Interviewer: The target is a DUF4911 domain-containing protein from a Deltaproteobacteria bacterium.

Target sequence: MNSVVLRLARKDIAYVKFILEGYDGLGVMRTLDPYTARVVIEYPKAQYDVLASLIDALKKERVVKEVLSWQA

Starting nanobody, numbered sequentially along the chain: EVQLVESGGGLVQAGGFLRLSCELRGSTSSRPPIAWFRQAPGKEREFVAGMANSDFIAEFVKGRFTISRDNAKSTVYLQMSSLKPEDTAIYFCARLRTLRSGAPGILYEYWGRGTQVTVSS

Backbone model:
């Protein structure tokens, strides 16, 4: 299972959880620090391309502020 | 032809309540993920609540707003209580785009026209 760490807009943590639940099997999010809105998404390796595309869309919406790391 | 039709907006005093409705017309999906957003003049559109298999409520309205679904009426509701002047906005519902329908540059494929909520002090 791979992971990616993101920094979100704080108001959008619930929104990203909603999105991930709407795309069944894409990934599961845990909040690392709710004050700074640091979160981790665990995802199947096969879903990398789809998840990366979603993260790019969320950056355009200013929901994702920063991609901090990708872990294989 | 898919349509999302919002209703239930209006003028209400602070501390009041409203129930907004989002009716899905022309849809073949029985349970699409539906979100409520709002936009006040001069501000960015912001997520308020969403319903997929679970419900999700934005922190700034948690405890005051709830979301529910009536599958028989193909309708998603936003129940708003303890309303504040800061809640004044146009409220929109939107259907989350499926990843099968193309590139994910646009997350929502259908939007309603919106319903105005005005909360007076």
């Amino acid at each position: 299972m791979n992971s990616v760490v993101l920094r979100l807009a704080r108001k959008d943590i619930a929104y990203v959880k909603f999105i991930l639940e709407g795309y069944d099997g894409l990934g599961v999010m845990r909040t690392l620090d709710p004050y700074t809105a640091r979160v981790v998404i665990e995802y199947p390796k096969a879903q990398y391309d789809v998840l990366a595309s979603l993260i790019d869309a969320l950056k355009k919406e200013r929901v994702v502020k920063e991609v901090l790391s990708w872990q294989a | 032809e898919v349509q999302l039709v919002e209703s239930g907006g209006g003028l209400v005093q602070a501390g009041g309540f409203l129930r907004l409705s989002c009716e899905l017309r022309g849809s073949t999906s029985s349970r699409p993920p539906i979100a409520w957003f709002r936009q006040a003049p001069g501000k960015e559109r912001e997520f308020v609540a969403g319903m997929a298999n679970s419900d999700f409520i934005a922190e700034f309205v948690k405890g005051r707003f709830t979301i529910s679904r009536d599958n028989a009426k193909s309708t998603v509701y936003l129940q708003m209580s303890s309303l504040k002047p800061e809640d004044t906005a146009i409220y929109f519902c939107a259907r989350l785009r499926t990843l099968r329908s193309g590139a994910p540059g646009i997350l929502y494929e259908y939007w309603g026209r919106g319903t105005q909520v005005t909360v007076s002090s």

Designer: The structures and binding effects, however believable, are all computed rather than measured.

Interviewer: What do Asn53Lys in the nanobody's CDR2 and Ala103Gln in CDR3 do?

Designer: They are predicted to be harmless, with no gain, so the start remains the incumbent. Lys53 keeps the backbone hydrogen bond to target Glu21, which needs no particular side chain, and adds packing there. Position 103 has no stable contact either way.

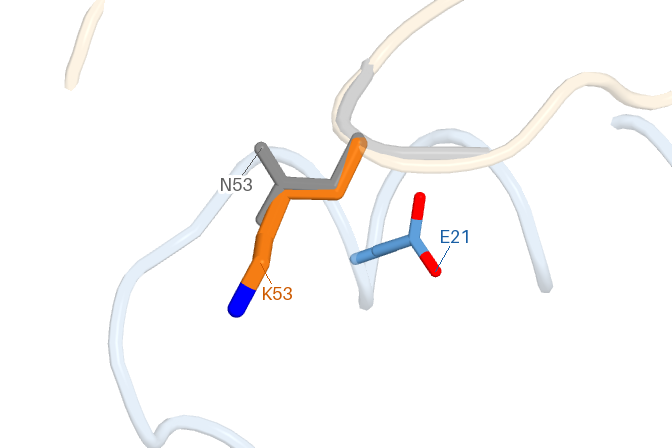
Asn53Lys beside target Glu21, with the old side chain gray, the new one orange and target residues blue. Throughout, dashed lines are the polar contacts of just the one model drawn; the description keeps to bonds found in a majority of the models.

Interviewer: How about Ser54Tyr and Phe56Met in CDR2, with Pro104Leu in CDR3?

Designer: This mutant is predicted to impair binding. Tyr54 trades serine's hydrogen bonds to target Glu21 for packing, while Met56 keeps target Lys17 and Phe18 but leaves Glu21. Binder Asn53 loses its bond too. Leu104 reaches target Leu54, apparently without making up for the loosened hold on Glu21.

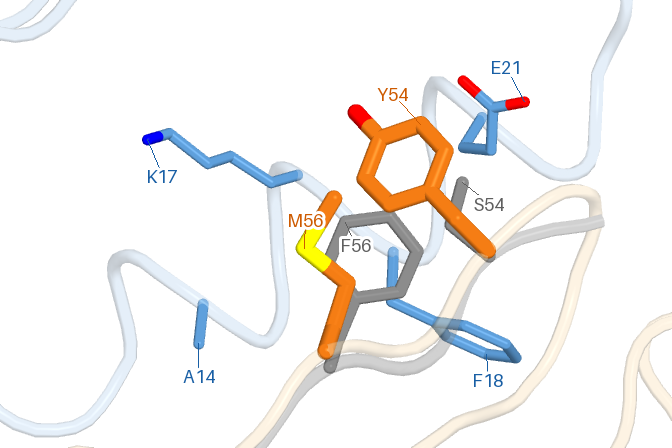
Phe56Met and Ser54Tyr near target Lys17, Phe18 and Glu21.

Interviewer: And Gly50Leu in CDR2, with Leu96Phe and Arg97Tyr in CDR3?

Designer: They are computed to be strongly unfavorable, with no reliable docking arrangement. In the incumbent, Gly50 grazes target Phe18, Leu96 rests on target Gly22 and Tyr23, and Arg97's backbone bonds to Tyr23. Added bulk may crowd this patch, but no single substitution can be blamed.

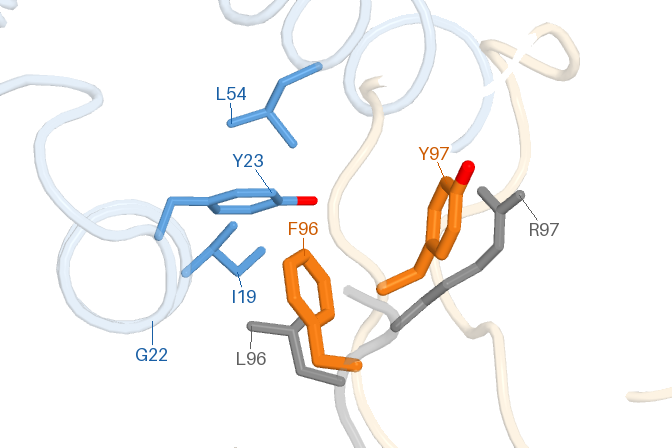
Leu96Phe and Arg97Tyr near target Ile19, Gly22 and Tyr23.

Interviewer: What happens with Ala35Met in CDR1, Ala52Arg and Arg97Trp?

Designer: These are predicted to be very harmful, and the complex is too uncertain to read new contacts. Both alanines originally sit against target Phe18, so long replacements may not fit, though the tryptophan could also matter.

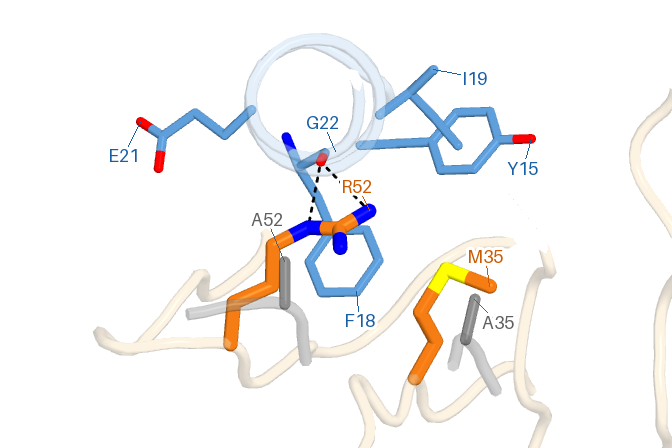
Ala52Arg and Ala35Met around target Tyr15, Phe18 and Glu21.

Interviewer: What about Ile57Glu in CDR2 with Leu96Met?

Designer: The pair is computed to be unfavorable. Glu57 only brushes target Ala14, as isoleucine does. Met96 keeps target Tyr23 but exchanges Gly22 for Phe18 and Ile19. Branched leucine may fit better than flexible methionine, though the contacts don't settle it.

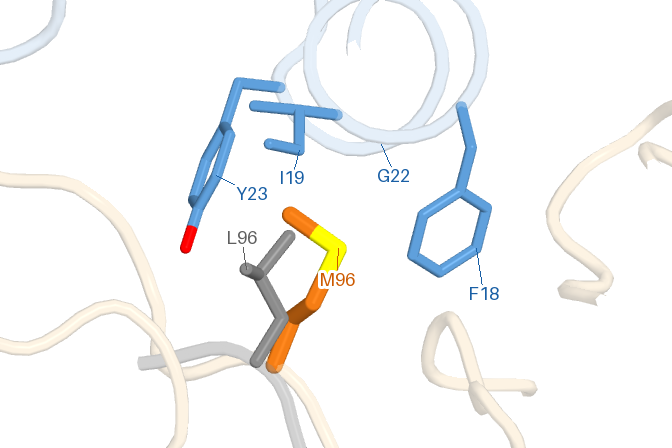
Leu96Met among target Phe18, Ile19, Gly22 and Tyr23.

Interviewer: How do Ser54Gly and Ala58Glu, both in CDR2, fare?

Designer: Binding is predicted to be impaired. Gly54 retains the backbone bond to target Glu21 but lacks serine's bonding hydroxyl. Position 58, previously just skimming target Ala14, now puts a negative charge near target Asp12, which probably repels it. The salt bridge from framework Glu44 to target Arg62 also disappears.

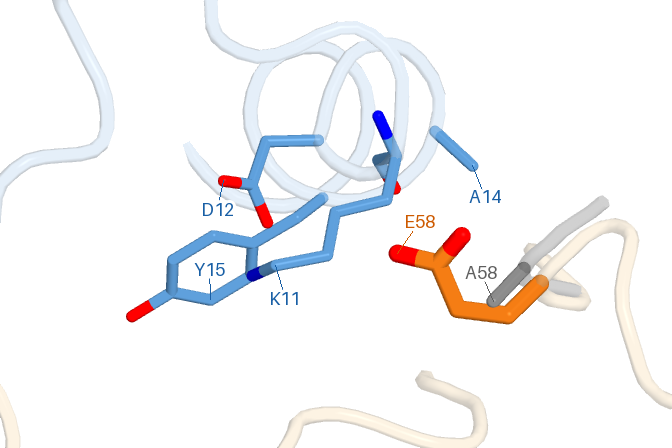
Ala58Glu near target Lys11, Asp12 and Ala14.

Interviewer: And Gly50Arg with Phe56Trp?

Designer: They are predicted to impair binding severely, leaving no trustworthy pose. Phe56 originally covers target Lys17, Phe18 and Glu21. Tryptophan may be too large there, or position 50 may lack room for a side chain beside Phe18.

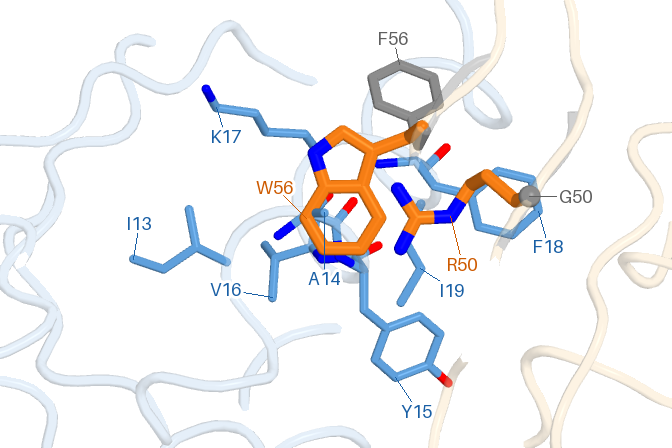
Phe56Trp and Gly50Arg, laid onto the earlier design's pose, near target Lys17 and Phe18.

Interviewer: What comes of Pro33Tyr in CDR1 and Met51Ile in CDR2?

Designer: The effect is computed to be neutral, so the incumbent stays. Tyr33 lies against target Phe18 and Gly22 like proline, and position 51 remains marginal to Phe18. Binder Leu107 gains target Tyr23 while binder Leu99 loses target Val50, perhaps an even exchange.

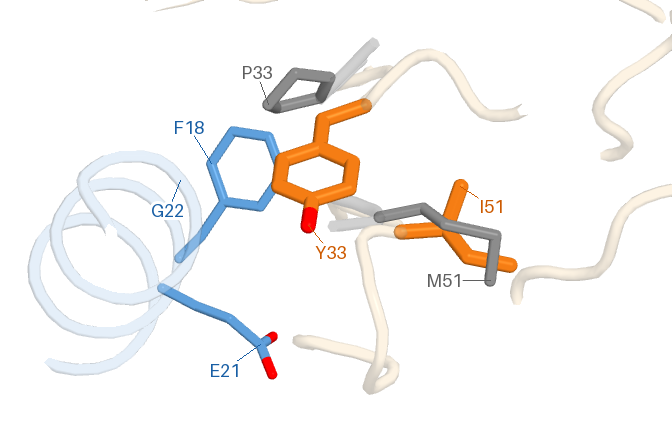
Pro33Tyr and Met51Ile near target Phe18 and Gly22.

Interviewer: What about Ala52Tyr with Asn53Tyr?

Designer: They are predicted to be harmless, without displacing the incumbent. Tyr52 keeps target Glu21 and swaps Phe18 for Gly22, while Tyr53 preserves the backbone bond to Glu21. Binder Pro33 and Leu96 lose Gly22, and Arg97 loses its bond to target Tyr23. Position 52 can evidently accommodate a ring, with some rearrangement.

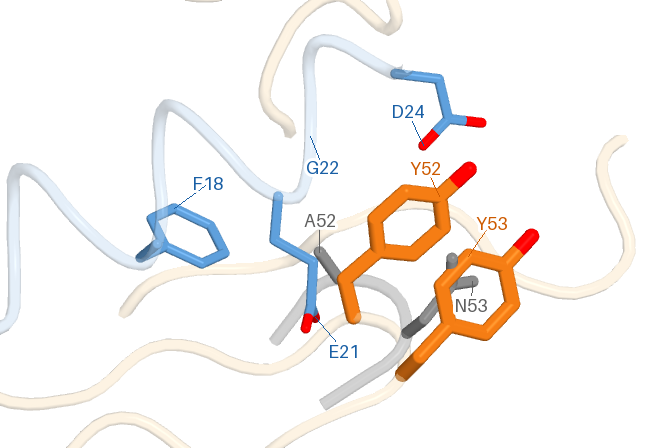
Ala52Tyr and Asn53Tyr near target Phe18, Glu21 and Gly22.

Interviewer: And Pro33Met with Ile34Lys, in CDR1?

Designer: Binding is predicted to be about unchanged, and neither is kept. Met33 adds target Ile19 to Phe18 and Gly22, while position 34 stays peripheral. The nanobody shifts, and its Thr98 takes over from Leu96 and Arg97, packing against target Gly22 and Tyr23 and bonding to Gly22's backbone. That may offset the losses.

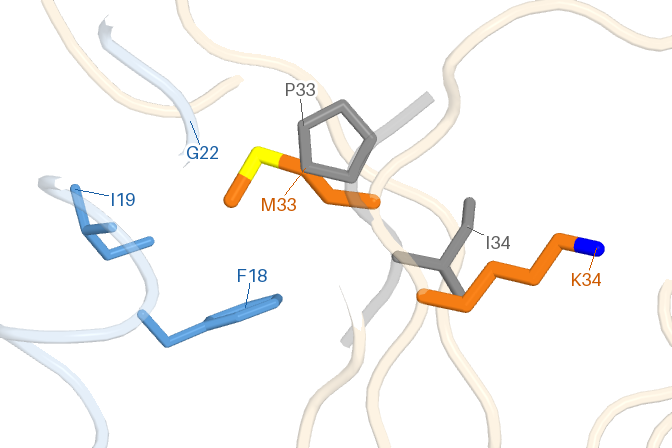
Pro33Met and Ile34Lys near target Phe18, Ile19 and Gly22.

Interviewer: How do Leu99Ile, Ala103Gln and Tyr108Phe, all in CDR3, fare?

Designer: They are predicted to improve binding, and this mutant becomes the incumbent. Ile99 keeps target Tyr23 and moves from Val50 to Leu54. Phe108 gives up a hydrogen bond to target Tyr15 but packs against both Tyr15 and Phe18, and binder Leu96 gains target Ile19. Gln103 merely grazes target Ser53. Better nonpolar packing is a plausible cause, though no substitution is isolated.

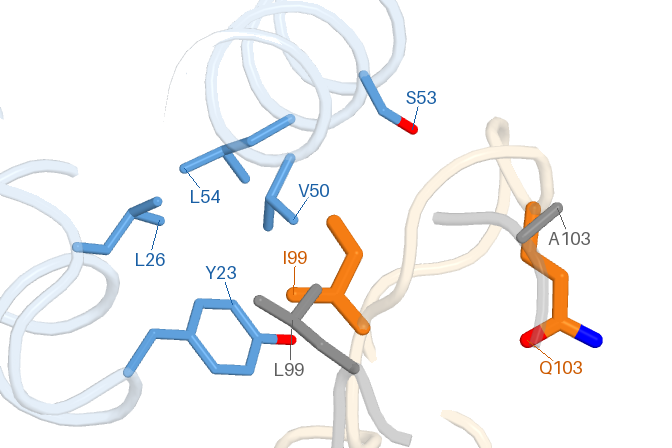
Leu99Ile and Ala103Gln near target Tyr23, Val50, Ser53 and Leu54.

Interviewer: What do Pro33Ile and Ala35His do?

Designer: This pair is computed to be highly unfavorable. Ile33 keeps target Gly22 but loses Phe18. His35 holds Phe18 and adds packing and a hydrogen bond to target Tyr15. Despite other new contacts, framework Phe37 loses Tyr15, and framework Phe47 loses target Ala14 and Phe18. Histidine may wedge the framework away from this helix.

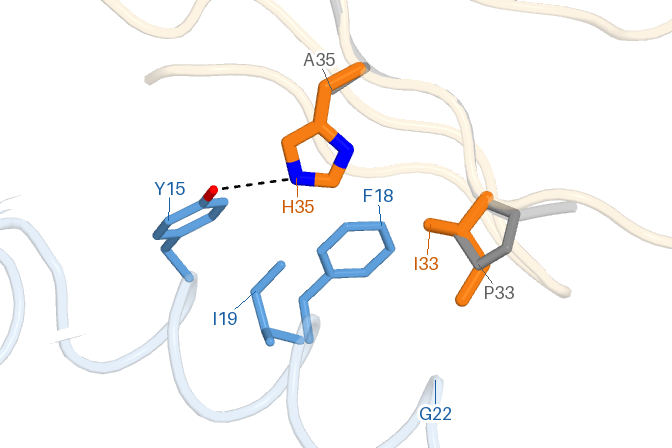
Ala35His and Pro33Ile near target Tyr15, Phe18 and Gly22, with the old binder laid onto the new pose.

Interviewer: And Asn53Glu, Ser54Asn and Phe56Glu?

Designer: Together they are predicted to be harmless, though the incumbent stands. Positions 53 and 54 lose their hydrogen bonds to target Glu21. Glu56 keeps phenylalanine's partners and adds target Ala14, but brings like charge near Glu21. The contacts don't explain this tolerance, which suggests those bonds are not indispensable.

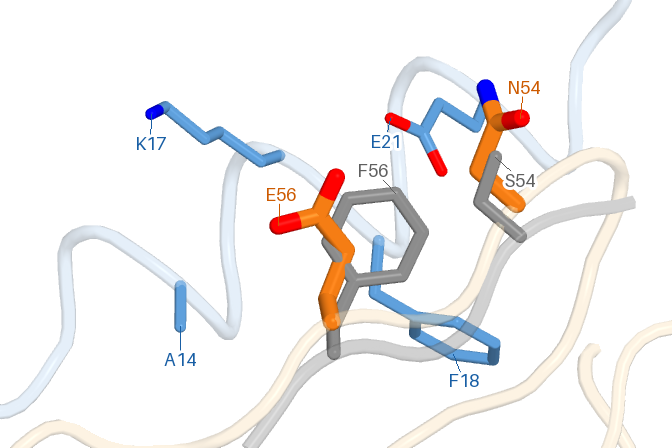
Phe56Glu and Ser54Asn near target Ala14, Lys17, Phe18 and Glu21.

Interviewer: What about Ala52Val, Ser54Gly and Leu96Ser?

Designer: The combination is predicted to be harmful. Val52 keeps alanine's contacts, but Gly54 lets go of target Glu21. Small, polar Ser96 touches target Phe18 instead of Ile19, Gly22 and Tyr23, probably leaving that patch poorly covered. Binder Arg97 also loses its bond to Tyr23.

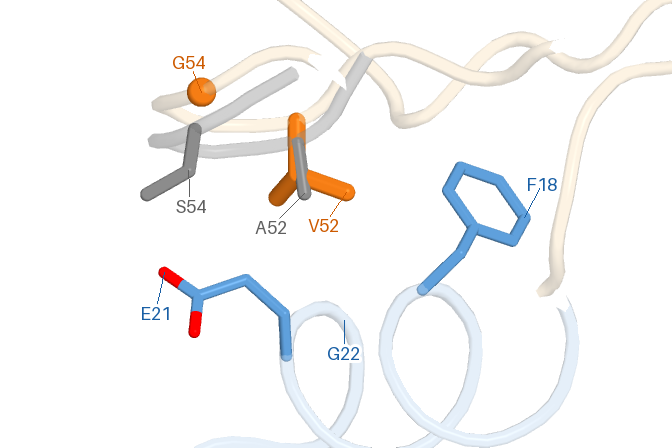
Ala52Val and Ser54Gly near target Phe18, Glu21 and Gly22.

Interviewer: And Ser101His with Pro104Glu, in CDR3?

Designer: These are computed to be neutral and are not carried forward. Ser101 skims target Asp49 and Val50, and histidine skims only Val50. Neither proline nor glutamate at 104 makes lasting contact, so little seems gained or lost.

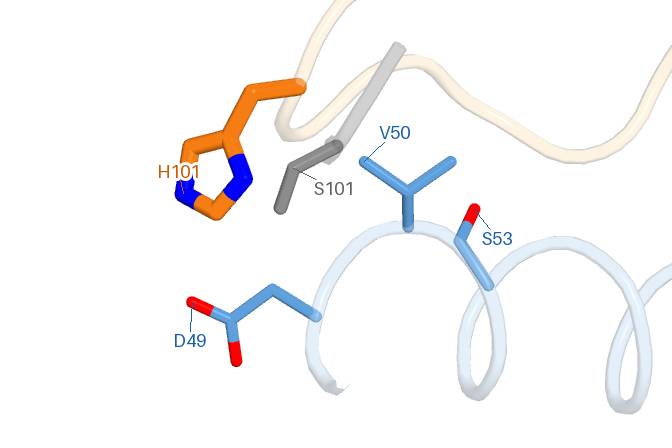
Ser101His near target Asp49, Val50 and Ser53.

Interviewer: How about Ile57Arg and Leu96Met, with Gly105Lys in CDR3?

Designer: They are predicted to impair binding. Arg57 stays marginal to target Ala14, and Lys105 loses glycine's faint touch on target Ala57. Met96 keeps leucine's partners and adds target Phe18. The contacts offer no clear explanation, and both mutants containing Leu96Met also alter Ile57, so either position could be responsible.

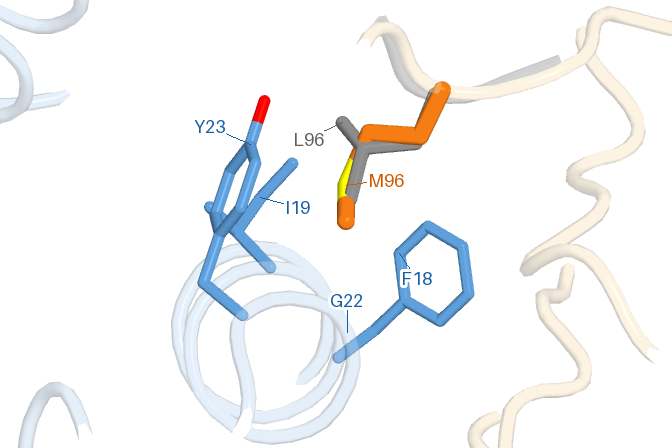
Leu96Met beside target Phe18, Ile19, Gly22 and Tyr23.

Interviewer: What happens with Asp55Gly in CDR2 and Pro104Ile?

Designer: The pair is computed to be favorable and becomes the incumbent. Unlike the detached proline, Ile104 packs against target Leu54 and forms a backbone hydrogen bond to target Ser53. Replacing proline frees a backbone NH, and isoleucine suits a nonpolar neighbor, which may explain the gain. Position 55 has no stable contact before or after, but could contribute indirectly.

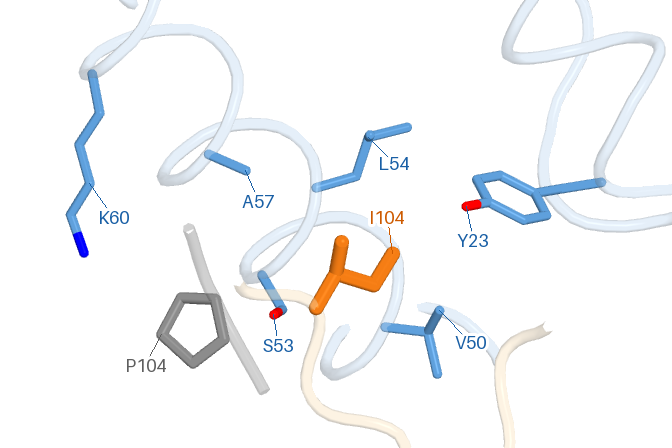
Pro104Ile near target Ser53, Leu54 and Ala57.

Interviewer: And Phe56Pro and Ile57Leu, with Gly102Asp in CDR3?

Designer: This mutant is predicted to be harmful. Pro56 abandons target Lys17, Phe18 and Glu21, and binder Asn53 loses its bond to Glu21, although Leu57 reaches Phe18. Where glycine made only glancing contact, Asp102 packs against target Asp49 and Val50 and bonds through backbone to Ser53, but sits near Asp49's like charge. Lost packing and repulsion may both count.

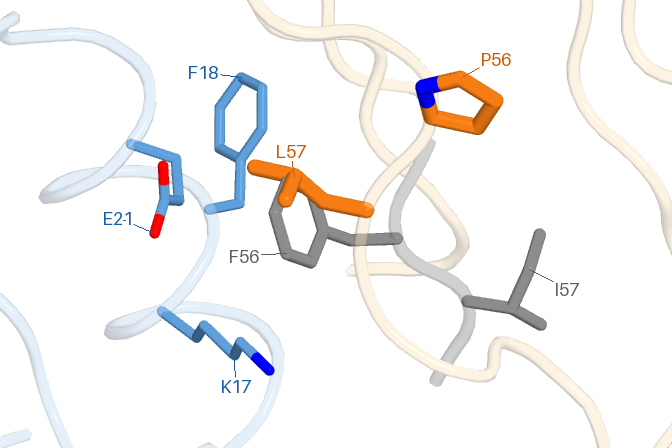
Phe56Pro and Ile57Leu near target Lys17, Phe18 and Glu21, with the old binder laid onto the new pose.

Interviewer: Which design is best overall?

Designer: The one carrying Asp55Gly, Leu99Ile, Ala103Gln, Pro104Ile and Tyr108Phe. It is predicted to bind far better than the start, with a confidently modelled interface.

Final sequence: EVQLVESGGGLVQAGGFLRLSCELRGSTSSRPPIAWFRQAPGKEREFVAGMANSGFIAEFVKGRFTISRDNAKSTVYLQMSSLKPEDTAIYFCARLRTIRSGQIGILFEYWGRGTQVTVSS

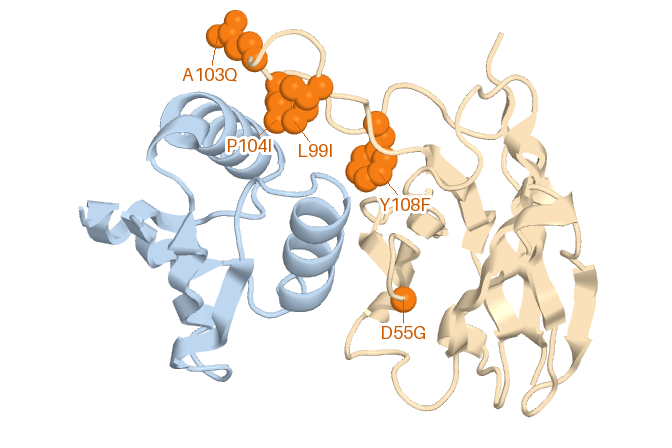
The final complex, with the target pale blue, the binder pale orange and side chains that differ from the start as orange spheres.

Interviewer: What does this target want from a binder?

Designer: The predictions favor nonpolar cover for its helical surface. Target Tyr15 and Phe18 are met by the binder's aromatic Phe37, Phe47, Phe56 and Phe108, with small residues at 35 and 50. Branched aliphatic side chains at binder positions 96, 99, 104 and 107 suit target Ile19, Tyr23, Leu54 and Leu58. Polar contacts complete the interface: binder Asn53 and Ser54 to target Glu21, the binder's backbone at 97 and 104 to target Tyr23 and Ser53, and binder Glu44 to target Arg62. Binder positions 33 and 53 accept varied side chains.

With the caution that substitutions always come in groups, the predictions argue against bulk at binder positions 35 and 50, aromatics at 97, replacing Leu96 or Ile57, glycine at 54, proline at 56, and acidic residues near target Asp12 or Asp49.